Scientist: The target is bacterial S-adenosylmethionine decarboxylase proenzyme: MNTVGMHCILELKGCPAHLLDDEQHILSSMARASETAMSTLLNLSSHKFEPQGVTALALLAESHISIHTWPESGYAAVDIFTCGETARPRLACEYLIEQLQAQDHTLTVLPRGNGCGCHLPLTQPEEATLWQVQN

The starting nanobody, numbered sequentially along its chain, is: EVQLVESGGGLVQPGGSLTLSCAASGSSFIIGSMAWYRQAPGKKRELVAGILSNGNAYYMDSVKGRFTISRDNAKNSVYLQMNSLRAEDTAVYYCTALARNIVTGKYYDYWGQGTLVTVSS

The two are predicted to dock like this:
Amino acid sequence: MNTVGMHCILELKGCPAHLLDDEQHILSSMARASETAMSTLLNLSSHKFEPQGVTALALLAESHISIHTWPESGYAAVDIFTCGETARPRLACEYLIEQLQAQDHTLTVLPRGNGCGCHLPLTQPEEATLWQVQN
Amino acid sequence: EVQLVESGGGLVQPGGSLTLSCAASGSSFIIGSMAWYRQAPGKKRELVAGILSNGNAYYMDSVKGRFTISRDNAKNSVYLQMNSLRAEDTAVYYCTALARNIVTGKYYDYWGQGTLVTVSS
Repeated sequence: MNTVGMHCILELKGCPAHLLDDEQHILSSMARASETAMSTLLNLSSHKFEPQGVTALALLAESHISIHTWPESGYAAVDIFTCGETARPRLACEYLIEQLQAQDHTLTVLPRGNGCGCHLPLTQPEEATLWQVQN
Repeated sequence: EVQLVESGGGLVQPGGSLTLSCAASGSSFIIGSMAWYRQAPGKKRELVAGILSNGNAYYMDSVKGRFTISRDNAKNSVYLQMNSLRAEDTAVYYCTALARNIVTGKYYDYWGQGTLVTVSS
């Protein structure tokens, strides 16, 4: 199976609210996470919300890292998409878990771009076809 | 096993300039991104500027246009040129680096002990 990249969907739970509301810490953590993934950081941007919460995006040559935080819930939604064979997105996940001091997490890894973007032309109501990776 | 040693702090008048230096040393590590943080009395430590191993730099808004971060990869060193200094820039400045242990492949964050910058007339 020839895929374009790997998409890590990371749920961080039980994070200290002050870390999730710290825009500077999140930016620094994302820059370093890109290096742990053996990726090339091209741009980094963020927004601090009132009364709380941070959204940050890291543009990589290999695609991206994103984070959205809900300090009030101790929750962060992270996604890391990397293409190519040299990138190590799991290492970025591990780094972010540590830096945000998550008490618990859920990691889902999805292969992307299965080499075929099939779209069935039907005479019946159209259904979306999801390509599943067999493990 | 990585040591970071800051230098260049001191007393300077408002509007003045200082250059901070930080050298990383150690065995069995590859130094990656480096950054400067600062901590004023009674405040939490805050990011000032960072620089990746490829030379791409990023700055907090409060210092953008006044501070310039640079690095010398051959010396594992990072520099902070601080111009147009203000009283609110008074803080202990800390160097930090991400390093990969070449034996284990693990990444570690290292911190220096800090160098004091005082901006006062």

Colleague: Every structure and binding outcome here is computed rather than measured.

Scientist: Would S33M with Y107E in the binder help or hurt the interaction?

Colleague: Hurt badly, the prediction says. Binder Ser33 and Tyr107 both hydrogen-bond to target Glu35. The mutant cannot be placed reliably, but losing those side-chain bonds and putting a negative charge near Glu35 could both matter.

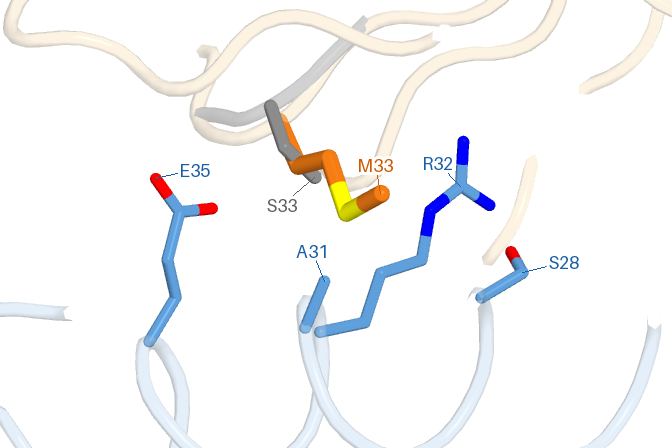
S33M overlaid on the earlier pose, old side chain gray and new orange, with target Ser28, Ala31, Arg32 and Glu35 blue. In every panel, a dashed line is a polar contact in that particular model; the discussion ignores those that don't recur across predictions.

Scientist: What is the expected binding outcome of N56F?

Colleague: Probably improved binding, so it is kept. In CDR2, Asn56 hydrogen-bonds to the backbone of target Leu41, whereas phenylalanine lies along Leu41, Leu42, Asn43 and Leu44. Covering this leucine-rich stretch apparently outweighs losing polar contacts from the binder's framework.

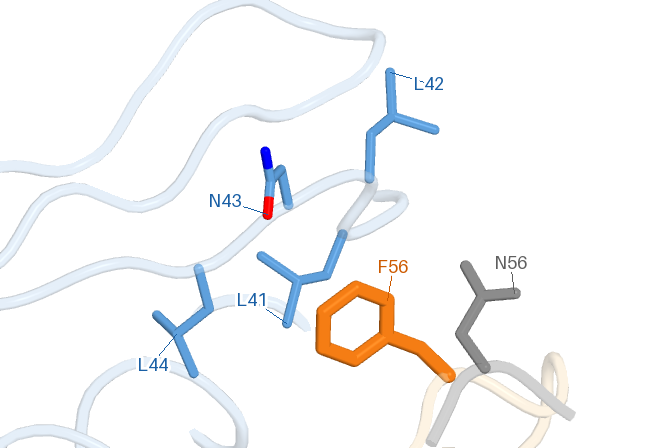
N56F beside target Leu41 through Leu44.

Scientist: Would N54D, F56N and D109G strengthen the binder's grip?

Colleague: No, the predicted grip is far weaker, with no dependable pose. The substitutions remove the binder's Phe56 ring and Asp109's salt bridge to target Arg32. Binder Asn54 only grazes the target beforehand, but the effects cannot be separated.

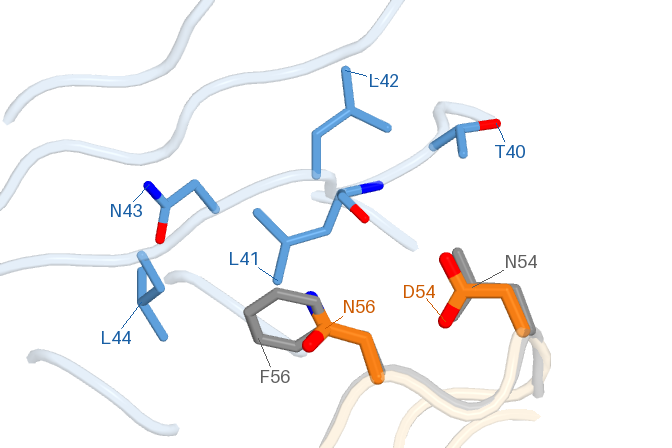
F56N and N54D overlaid on the earlier pose, near target Thr40 through Leu44.

Scientist: Rate L52R with Y107S: helps, hurts, or neutral?

Colleague: Hurts, as modelled. Binder Leu52 rests against target Ala31 and Leu41, and arginine adds hydrogen bonds and a salt bridge to Glu35. However, binder positions 53 and 107 each lose a hydrogen bond to Glu35, and Ser107 scarcely reaches target Thr36, which may outweigh the gains.

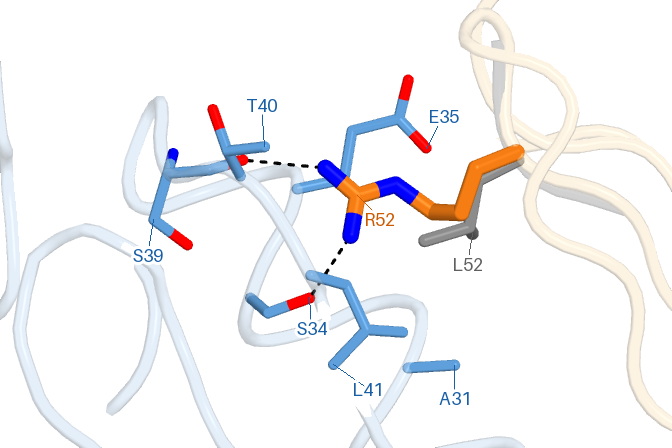
L52R near target Ser34, Glu35, Ser39 and Leu41.

Scientist: What happens to binding with L52N, F56N and K106Y?

Colleague: It likely drops sharply. Both asparagines hydrogen-bond to the target, but position 56 gives up packing on target Leu42 through Leu44. Position 106 makes no lasting contact either way. Polar bonds seem a poor exchange for nonpolar coverage here.

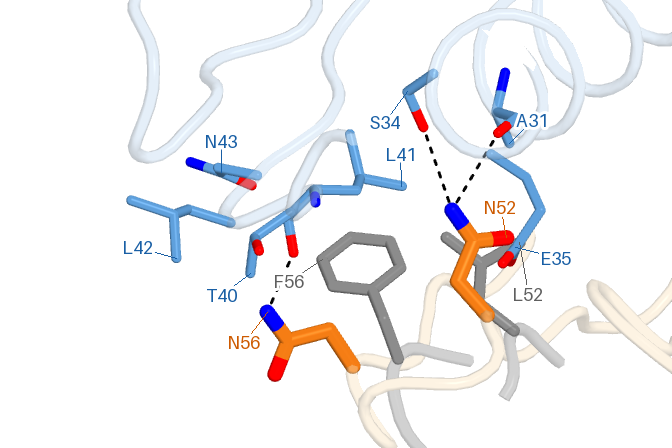
F56N and L52N near target Ala31, Ser34 and Leu41.

Scientist: Is S33E with L98F and Y107F predicted to improve on the best design so far?

Colleague: Yes, an improvement, and all three carry forward. Binder Glu33 gains a salt bridge to target Arg32. In CDR3, Leu98 touches only Arg32, while Phe98 also reaches target Thr36 and Tyr95. Binder Phe107 trades a hydrogen bond for packing on target Glu35. Broader coverage of this helix may explain the gain.

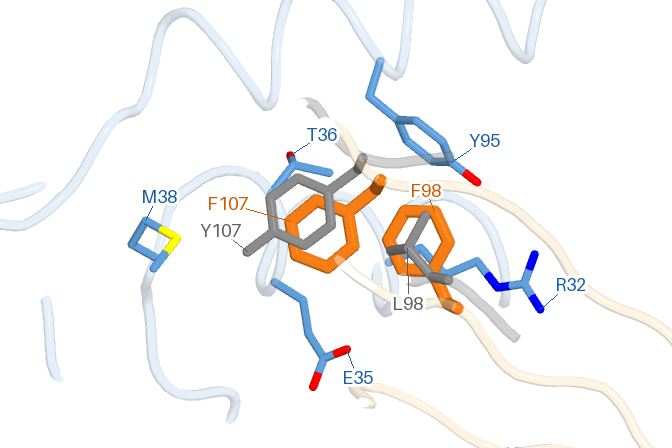
L98F and Y107F near target Arg32, Glu35, Thr36 and Tyr95.

Scientist: Would F107Y help or hurt?

Colleague: Neither, really, by prediction, so Phe107 stays. Tyrosine keeps the packing on target Glu35 and Thr36 and restores the hydrogen bond to Glu35's backbone. That bond may only repay the cost of taking the hydroxyl out of water.

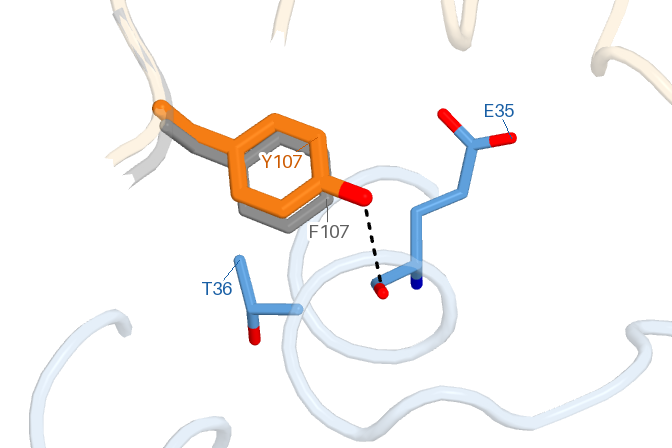
F107Y beside target Glu35 and Thr36.

Scientist: What outcome is expected from G32Y with N54W?

Colleague: Probably greatly diminished binding. Binder Gly32 just brushes target Glu35, while binder Asn54 contacts target Thr40 and hydrogen-bonds to Leu41's backbone. Two bulky rings might crowd these sites, but without a trustworthy pose that is a guess.

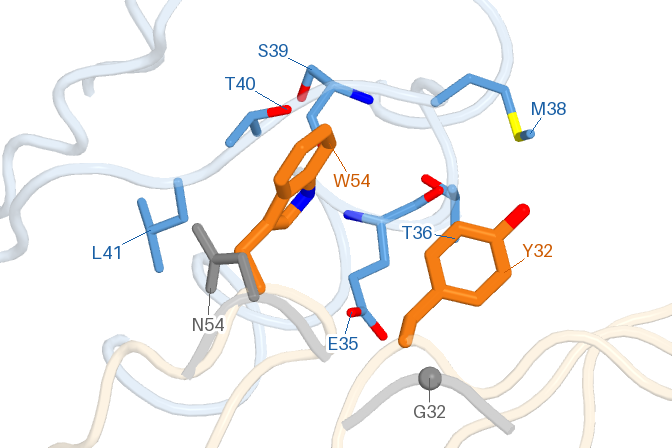
N54W and G32Y overlaid on the earlier pose, near target Glu35, Thr40 and Leu41.

Scientist: Would L52H with F98E strengthen the grip?

Colleague: No, it is predicted to weaken greatly. Binder His52 keeps leucine's contacts and adds hydrogen bonds to target Ser34, Glu35 and Ser39. Binder Glu98 hydrogen-bonds to target Thr36 but loses Tyr95. Burying polar groups in place of two hydrophobic ones may be too costly.

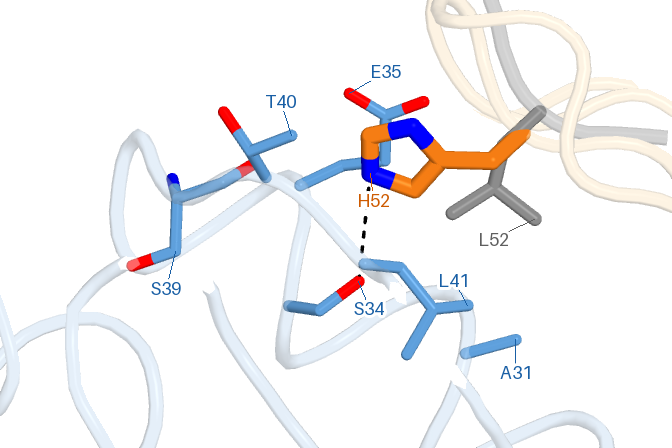
L52H near target Ser34, Glu35, Ser39 and Leu41.

Scientist: How would you rate E33D?

Colleague: It hurts predicted binding severely. Like glutamate, aspartate forms a salt bridge with target Arg32 and a backbone hydrogen bond to Glu35, so the contacts do not explain the drop.

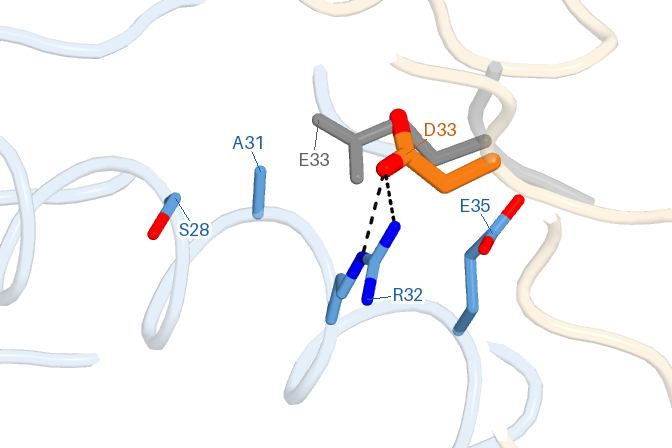
E33D near target Ala31, Arg32 and Glu35.

Scientist: What happens to binding with G32Y and F98W?

Colleague: It likely falls steeply, and no reliable pose emerges. Tryptophan may not fit where binder Phe98 meets target Arg32, Thr36 and Tyr95. But G32Y is also in an earlier mutant that loses its pose, so either could be responsible.

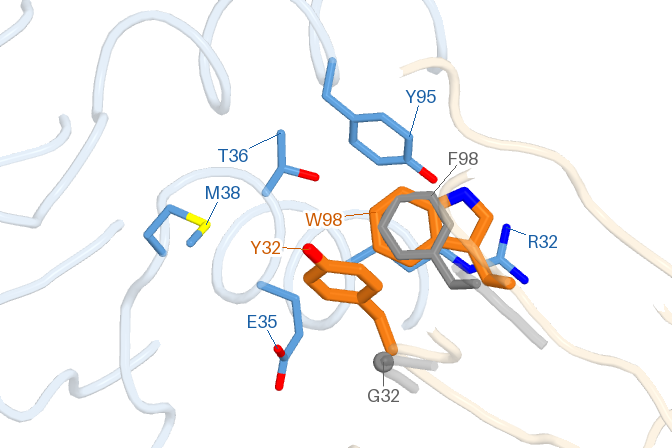
F98W and G32Y near target Arg32, Glu35, Thr36 and Tyr95.

Scientist: Is E33T with F56Q predicted to beat the best design so far?

Colleague: No, a large step backward. Binder Thr33 exchanges the salt bridge with target Arg32 for a hydrogen bond to Glu35. Binder Gln56 contacts only target Asn43, leaving the three leucines. Both losses could contribute.

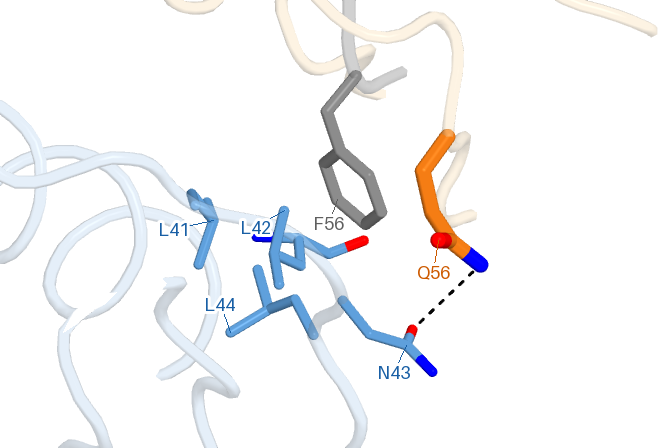
F56Q beside target Leu41 through Leu44.

Scientist: Would E33H with L52A help or hurt?

Colleague: Help, according to the prediction, and both are kept. Binder His33 gives up the salt bridge but lies against target Ala31, Arg32 and Glu35, retaining the backbone hydrogen bond. Binder Ala52 leaves Glu35 but still touches target Leu41. The smaller residue may make room for the ring, though neither substitution is tested alone.

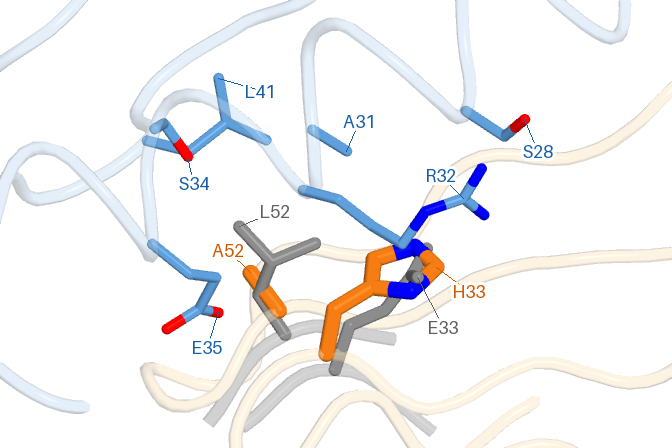
E33H and L52A near target Ala31, Arg32, Glu35 and Leu41.

Scientist: What is the expected outcome of F56W?

Colleague: Probably much weaker binding. Phenylalanine spans target Leu41 through Leu44, whereas tryptophan meets only Asn43 and Leu44. Asparagine and glutamine also cover just part of this stretch, suggesting that it takes a matching shape as well as hydrophobicity.

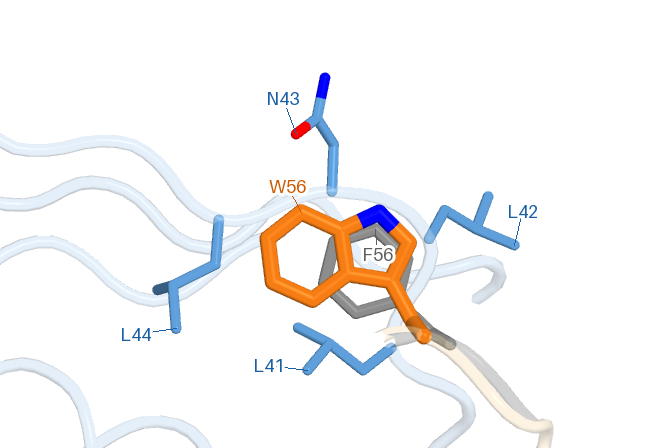
F56W beside target Leu41 through Leu44.

Scientist: Would F107Y strengthen the grip in this background?

Colleague: No, predicted binding stays roughly where it is, and Phe107 remains. The hydroxyl again bonds to the backbone of target Glu35 with the ring's packing preserved, while binder His33 loses its own hydrogen bond to Glu35.

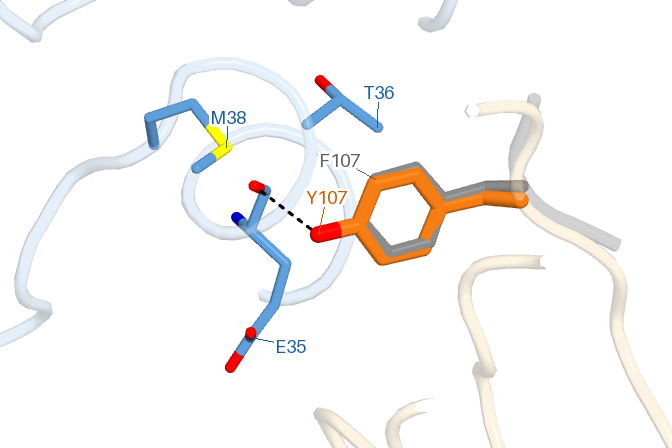
F107Y near target Glu35, Thr36 and Met38.

Scientist: Rate H33T with F98I: helps, hurts, or neutral?

Colleague: Hurts heavily, as computed. Binder Thr33 hydrogen-bonds to target Glu35 but lacks histidine's contact with Ala31 and Arg32, and binder Ile98 no longer reaches target Thr36. These branched side chains seem to cover the helix less well than the rings.

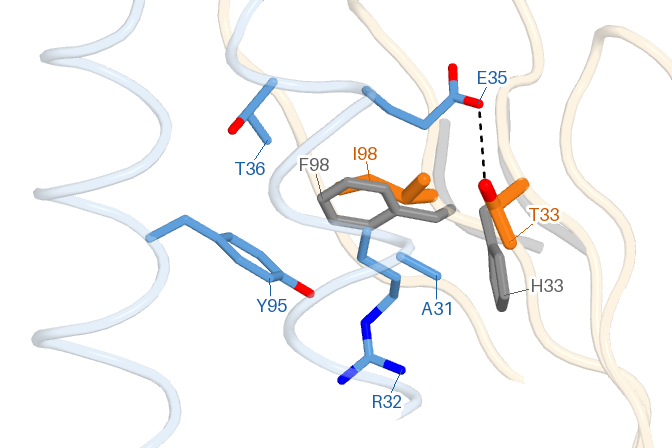
F98I and H33T near target Ala31, Arg32, Glu35, Thr36 and Tyr95.

Scientist: What happens to binding in the G32S mutant?

Colleague: It likely stays put, so glycine is retained. Serine rests against target Glu35, which glycine only skims, but the extra contact brings no evident benefit.

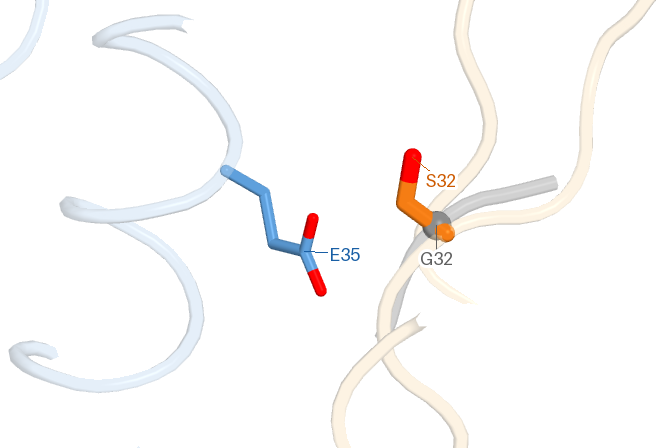
G32S beside target Glu35.

Scientist: Which design is best overall?

Colleague: The one carrying S33H, L52A, N56F, L98F and Y107F, which has a confidently modelled interface and far better predicted binding than the start: EVQLVESGGGLVQPGGSLTLSCAASGSSFIIGHMAWYRQAPGKKRELVAGIASNGFAYYMDSVKGRFTISRDNAKNSVYLQMNSLRAEDTAVYYCTAFARNIVTGKFYDYWGQGTLVTVSS

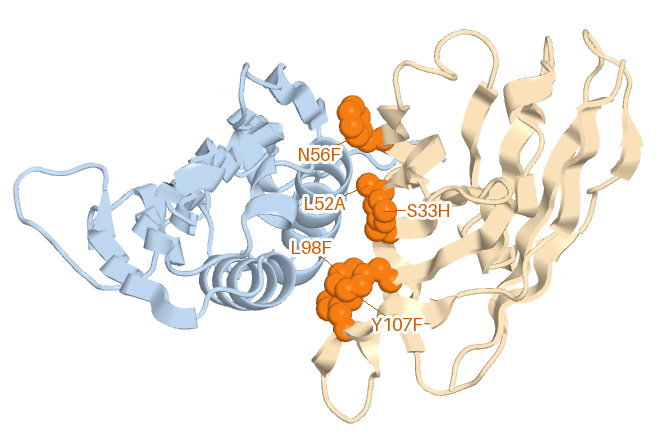
The final complex, target pale blue and binder pale orange, with side chains that differ from the start as orange spheres.

Scientist: What does this target want from a binder?

Colleague: The predictions favor well-fitted rings on two target surfaces. Binder Phe56 covers target Leu41 through Leu44 and has the clearest individual support. Binder His33, Phe98 and Phe107 cover the target helix from Ala31 to Thr36, with tyrosine about as good at 107. Histidine at 33 is favored together with a small alanine at 52.

Polar contacts persist around them, from binder Ser53, Asn54 and Asp109 to target Glu35, Leu41 and Arg32 respectively, though none is tested alone.

The predictions disfavor tryptophan at binder position 56 and aspartate at 33. Combined substitutions also caution against polar residues at 52 or 56, threonine at 33, tyrosine at 32, replacing Phe98 and removing the ring at 107. Extra hydrogen bonds repeatedly fail to make up for lost packing.